Designing a nanobody against a DUF1877 family protein

This site on a DUF1877 family protein from Cellulosimicrobium poses a problem of mixed chemistry. Aromatic and aliphatic side chains, which favor being buried, lie alongside loops rich in acidic residues, which favor water or a polar partner. A binder has to accommodate both.

Target sequence: MGILTDYFAAPDDTRAATAAALGPDSPDPLTSQPAFATVELKGIDPFVVAGTLTSLLTDRPYAEVTADARHGSLVATAGDEGPWVVSVTDTLVGALAGATPAALDEVAVRWAATEELEGSDPADLADALHRLSALCARADDAGHRLYCWTSL

Starting nanobody sequence: EVQLVESGGGVVQPGGSLRLSCAASGFPFGSYLMSWVRQAPGKGPEWVSYIFPVEAMKRYADSVKGRFTISRDNSKNTLYLQMNSLRPEDTALYYCAKPKERGGEYYFDLSSQGTLVTVSS

In silico complex, binder last:
Amino acid sequence: MGILTDYFAAPDDTRAATAAALGPDSPDPLTSQPAFATVELKGIDPFVVAGTLTSLLTDRPYAEVTADARHGSLVATAGDEGPWVVSVTDTLVGALAGATPAALDEVAVRWAATEELEGSDPADLADALHRLSALCARADDAGHRLYCWTSL
Amino acid sequence: EVQLVESGGGVVQPGGSLRLSCAASGFPFGSYLMSWVRQAPGKGPEWVSYIFPVEAMKRYADSVKGRFTISRDNSKNTLYLQMNSLRPEDTALYYCAKPKERGGEYYFDLSSQGTLVTVSS
Repeated sequence: MGILTDYFAAPDDTRAATAAALGPDSPDPLTSQPAFATVELKGIDPFVVAGTLTSLLTDRPYAEVTADARHGSLVATAGDEGPWVVSVTDTLVGALAGATPAALDEVAVRWAATEELEGSDPADLADALHRLSALCARADDAGHRLYCWTSL
Repeated sequence: EVQLVESGGGVVQPGGSLRLSCAASGFPFGSYLMSWVRQAPGKGPEWVSYIFPVEAMKRYADSVKGRFTISRDNSKNTLYLQMNSLRPEDTALYYCAKPKERGGEYYFDLSSQGTLVTVSS
């Protein structure tokens, strides 16, 4: 069974929390536009998978990058069984925003080789990283932070 | 090496309760989504419940919802399944699993021995 892991930018935890029930790509009822800039992914969890990515991008130990209080911290739940919103570290946002396309392609190969992503196509992961990098660059420009909406 | 050791199974009457435990080692348990999976005689594996690294982030199969409670203690590297109001159809070998992601799907790696739950009058 696949797990939806949609990454989105929001100004703060309070605004991010409003995405829990309907998802970050759902239309804002006031403007009819998507409520948040979003990258829809599948199986790219905001815990071990995002932590490993942060370690690979920064060349810092996994334990160090995942000790950040924002790493995988619960921001909101829509109900007993989700959906949920968790926070993403500013370290990962900065690393993705600052990476060159060549660096992202190289990291995608290494990321695909991890146990957690066994069987994943490096080209698909490279596409995900390029989309996440664009989202993170946009978040940095706006002074926003990153979050992951998780649903089953 | 990843090791998952289940315990707490046994024979109970319908309506009874059991609490299963899974001791985990060899990986950073607190970072992983964990699941209970069961396999009844002559049938394929069935997801019972799963829980994310955050205790509040959990879900159940419809067949056990309201009767079973999954929980975890990340400081003890232990996963739990509290099973109440047991029924004969809950009879199965129960496995603790660390799912693996392949091609956007999660799959079970059922390499442990499991713990047997038998519900009969």

All structures and outcomes here are computed by a structural model, so they are plausible predictions that no experiment has checked. Residues are numbered sequentially along each chain, not by an antibody scheme.

1. What happens when M57T puts a short, polar side chain in place of methionine? The variant scores far below the starting design. The binder's Met57 lies against a largely hydrophobic patch formed by the target's Phe47, Leu74, Trp84, Val86 and Thr150. With threonine, the binder cannot be placed reliably, so its contacts are unknown. Threonine probably lacks the reach to cover the patch.

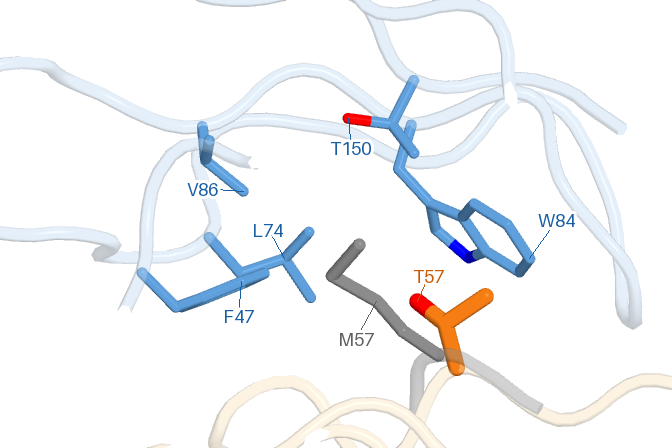
M57T is shown with the variant laid onto the earlier design's pose, the old side chain in gray, the new one in orange, and target Phe47, Leu74, Trp84, Val86 and Thr150 in blue. In every panel, a dashed line is a polar contact in that particular model; the text follows the consensus of the predictions, so the two can differ.

2. How does V54M, a longer side chain on the same patch, fare? It scores below the starting design. The binder's Val54 touches both Phe47 and Leu74 of the target, whereas methionine keeps only Leu74. Compact, branched valine seems to fit this spot better than a flexible chain does.

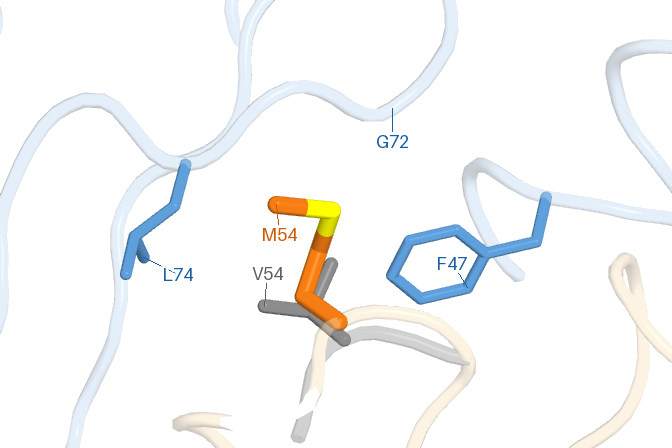
V54M is shown with target Phe47, Gly72 and Leu74.

3. What follows when K100Y trades a positive charge for an aromatic ring? The result is about level with the starting design, and the change is not kept. The binder's Lys100 forms a salt bridge with target Glu118, while tyrosine finds no consistent partner. That bridge apparently adds little, as is common for charge pairs that compete with water.

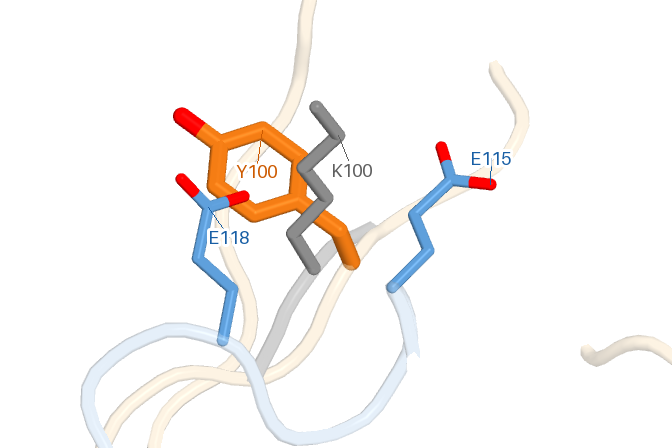
K100Y is shown with target Glu115 and Glu118.

4. What does S31M do by replacing a small hydroxyl side chain with a long, nonpolar one? It scores about the same as the starting design, so serine stays. The binder's Ser31 touches target Tyr62 and hydrogen-bonds to it. Methionine gives up that bond, rests against target Val48, Tyr62 and His71, and makes a backbone hydrogen bond with Val48. The gains and the loss may simply cancel.

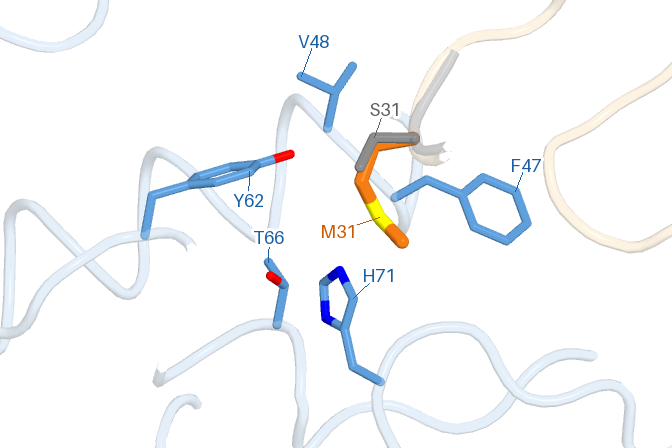
S31M is shown with target Phe47, Val48, Tyr62, Thr66 and His71.

5. How does the hydrophobic patch respond to the aromatic ring of M57F? This variant scores far below the starting design. No dependable arrangement of the complex emerges to replace the one in which the binder's Met57 spans target Phe47, Trp84 and their neighbors. Taken with M57T, this suggests that the position needs methionine's length and flexibility as well as its nonpolar character.

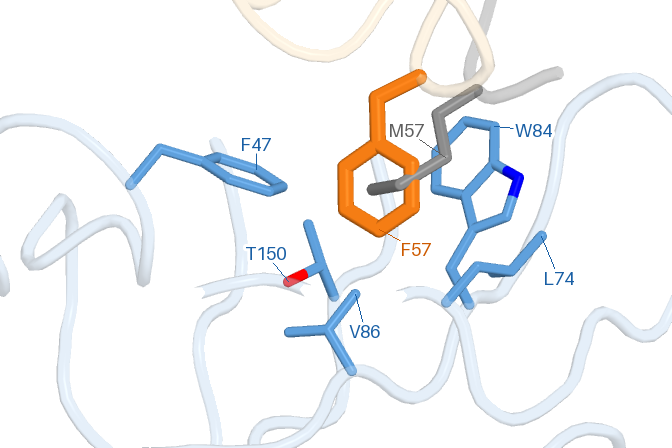
M57F is shown with target Phe47, Leu74, Trp84, Val86 and Thr150.

6. What comes of P53Y, which exchanges proline for tyrosine? It falls far below the starting design. The binder's Pro53 sits against target Phe47, and with tyrosine the docking is too uncertain to read contacts from. Proline is small and restricts the backbone, so the change may crowd the interface, alter the binder's loop, or both.

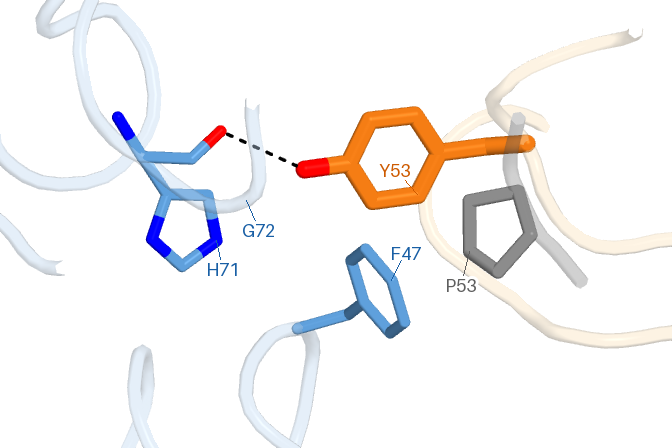
P53Y is shown with target Phe47, His71 and Gly72.

7. What is the effect of E105T, which shortens an acidic side chain and removes its charge? The score is essentially unchanged, and the starting design remains the best design so far. The binder's Glu105 hydrogen-bonds to the backbone of target Met1 and Gly2, whereas threonine only grazes Met1. These bonds seem dispensable, perhaps because chain ends tend to be mobile.

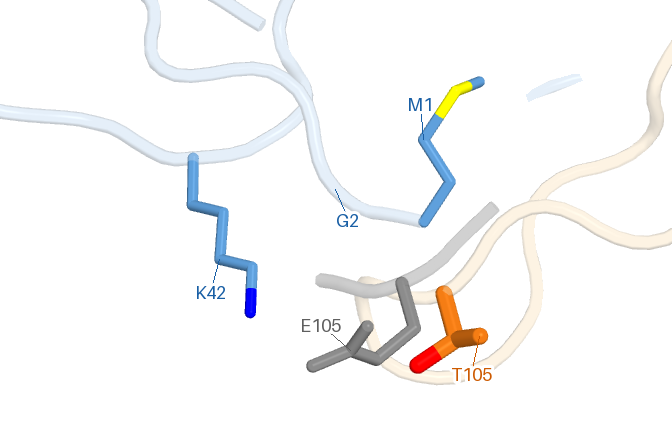
E105T is shown with target Met1, Gly2 and Lys42.

8. Where does K100S, with a small polar residue in place of lysine, leave the design? It scores on a par with the starting design and is not carried forward. The binder again loses its salt bridge to target Glu118, and serine makes no lasting contact in return. With a large and a small replacement both tolerated, this side chain appears to carry little of the interface.

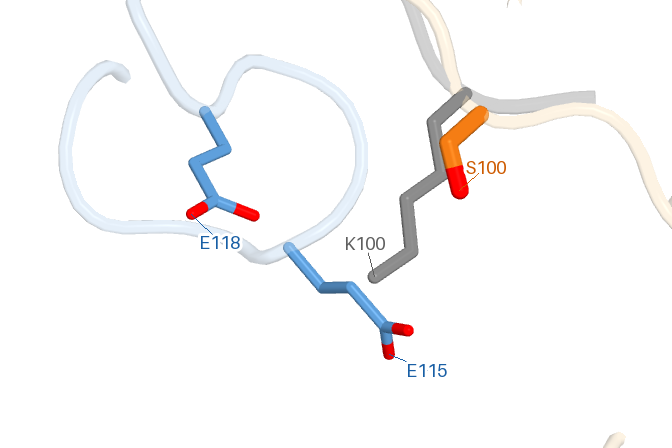
K100S is shown with target Glu115 and Glu118.

9. What happens when F52W enlarges an aromatic side chain? The variant scores above the starting design and becomes the best design so far. The binder's Phe52 contacts target Ile3, Phe47, Trp84 and Thr150. Tryptophan keeps Ile3, Phe47 and Thr150 and reaches Asp45 in place of Trp84, while the binder's Met57 loses touch with Thr150. The broader indole plausibly fills this space better, extending to the polar edge of the patch.

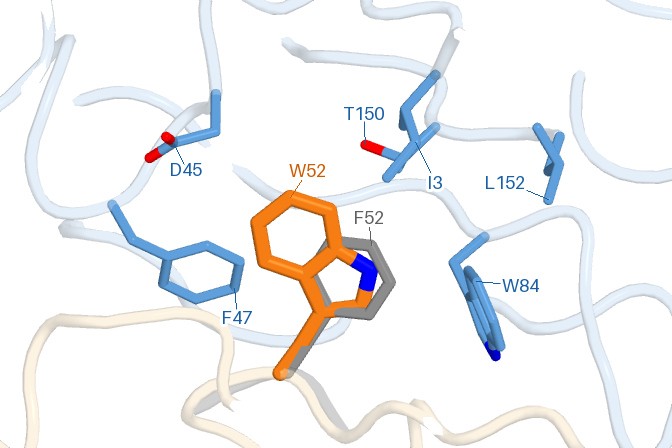
F52W is shown with target Ile3, Asp45, Phe47, Trp84, Thr150 and Leu152.

10. How does tyrosine compare at that position, in W52Y? It scores far below the best design so far. Tyrosine meets target Phe47 and Trp84 but lacks tryptophan's contacts with Ile3, Asp45 and Thr150. Elsewhere, the binder's Ser31 loses a backbone hydrogen bond with target Val48, and a new salt bridge from the binder's Lys100 to target Glu115 does not compensate. Since phenylalanine serves reasonably here, the added hydroxyl may be hard to accommodate and may displace the ring.

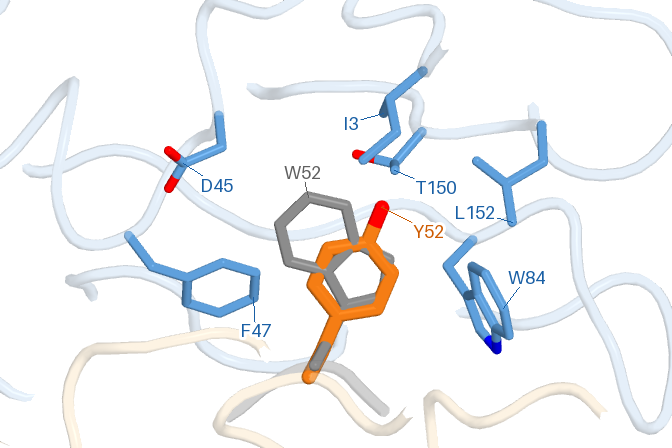
W52Y is shown with target Ile3, Asp45, Phe47, Trp84, Thr150 and Leu152.

11. What about W52L, which is nonpolar but has no ring? This too lands far below the best design so far, so Trp52 stays. Leucine touches target Phe47 and Leu152, giving up Ile3, Asp45 and Thr150, and the binder's Lys100 loses its bridge to target Glu118. The series suggests that this position needs a broad, flat ring without a hydroxyl at its tip.

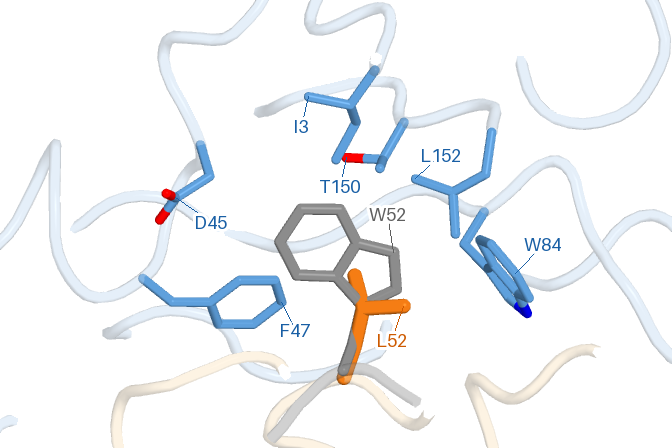
W52L is shown with target Ile3, Asp45, Phe47, Trp84, Thr150 and Leu152.

12. What does removing a hydroxyl do in Y106F? The variant scores below the best design so far. The binder's Tyr106 lies against target Met1, Ile3 and Gly43, hydrogen-bonds to Asp45, and pairs its backbone with that of Met1. Phenylalanine retains only the packing against Met1 and Ile3. The binder also loses contacts from Trp52 to target Thr150 and from Phe108 to target Met1, and its Glu101 trades a backbone bond with target Glu116 for contact with Ile3. The bond to Asp45 may help hold this whole region in place.

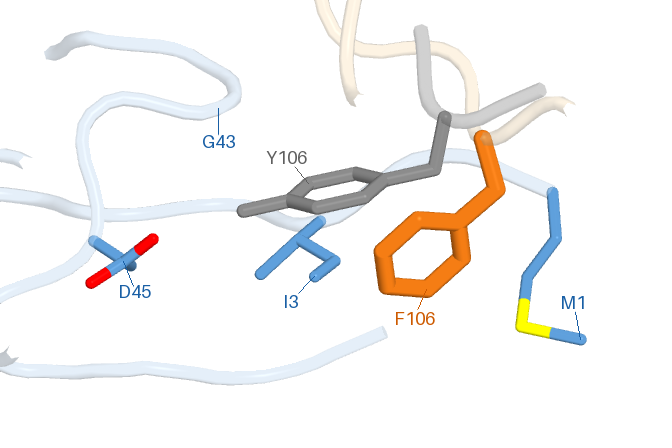
Y106F is shown with target Met1, Ile3, Gly43 and Asp45.

13. How does E101T, a neutral residue in place of an acidic one, turn out? It scores above the best design so far and is carried forward alongside Trp52. The binder's Glu101 touches target Gly43 and shares a backbone hydrogen bond with target Glu116, and threonine keeps only the hydrogen bond. The contacts alone do not explain the gain. One possibility is reduced repulsion from the target's acidic loop of Glu115, Glu116 and Glu118.

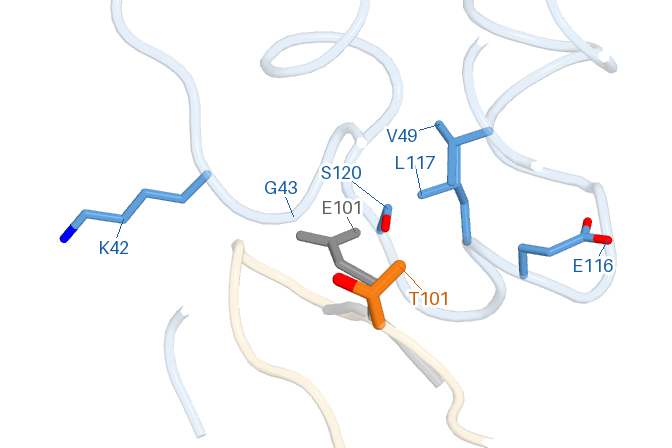
E101T is shown with target Lys42, Gly43, Val49, Glu116, Leu117 and Ser120.

14. What results when Y106E swaps the aromatic ring for a carboxylate? The score drops below that of the best design so far. Glutamate keeps the backbone bond with target Met1 and the contact with Ile3, and adds a hydrogen bond to the backbone of Ile3, but it loses Gly43 and Asp45. The binder's Trp52 also parts from target Thr150, and its Glu105 from target Gly2. Both replacements of Tyr106 forfeit Gly43 and Asp45, which suggests that these contacts matter, and glutamate may also repel Asp45.

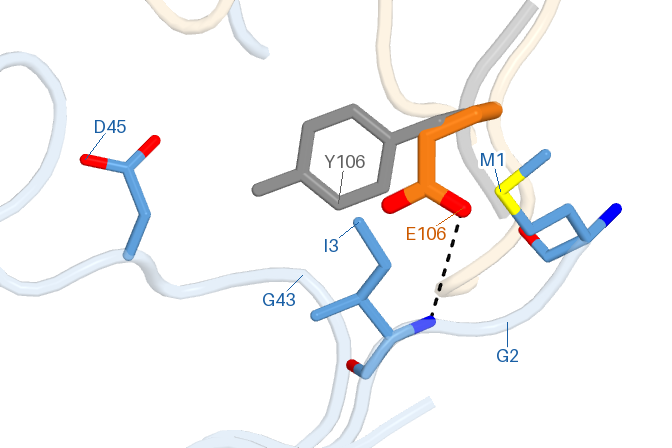
Y106E is shown with target Met1, Gly2, Ile3, Gly43 and Asp45.

15. What does P53F do with a nonpolar aromatic ring in place of proline? It scores far below the best design so far. The binder's Pro53 rests on target Phe47, but the variant has no trustworthy placement on the target. Phenylalanine and tyrosine fare alike here, which points to their bulk or the loss of proline's rigidity, more than to tyrosine's hydroxyl.

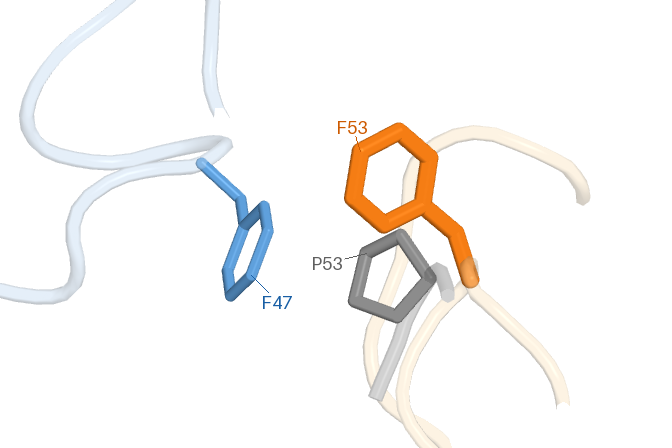
P53F is shown with target Phe47.

The best design overall combines F52W and E101T. It scores far above the starting design, and its interface is predicted with moderate confidence.

Final sequence: EVQLVESGGGVVQPGGSLRLSCAASGFPFGSYLMSWVRQAPGKGPEWVSYIWPVEAMKRYADSVKGRFTISRDNSKNTLYLQMNSLRPEDTALYYCAKPKTRGGEYYFDLSSQGTLVTVSS

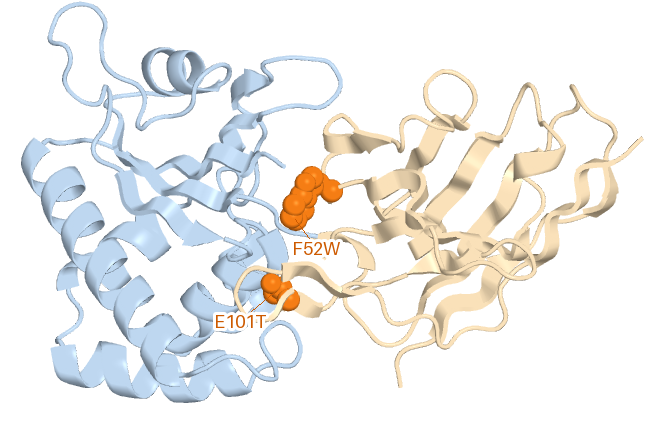
The whole final complex is shown with the target in pale blue, the binder in pale orange, and the side chains changed by F52W and E101T as orange spheres.

The predictions favor a binder that closely matches the hydrophobic patch around target Phe47. On the binder, that means a broad tryptophan at position 52, a small and rigid proline at 53, a compact valine at 54 and a flexible methionine at 57. A second anchor is the binder's Tyr106, which lies against target Ile3 and Gly43 and hydrogen-bonds to Asp45. At binder position 101, beside the target's acidic loop, neutral threonine is preferred to glutamate.

Binder positions 31, 100 and 105 tolerate the replacements tried, even when a salt bridge or hydrogen bond is lost. The predictions weigh most heavily against tyrosine or leucine at 52, aromatic rings at 53, and threonine or phenylalanine at 57. They also disfavor methionine at 54 and phenylalanine or glutamate at 106.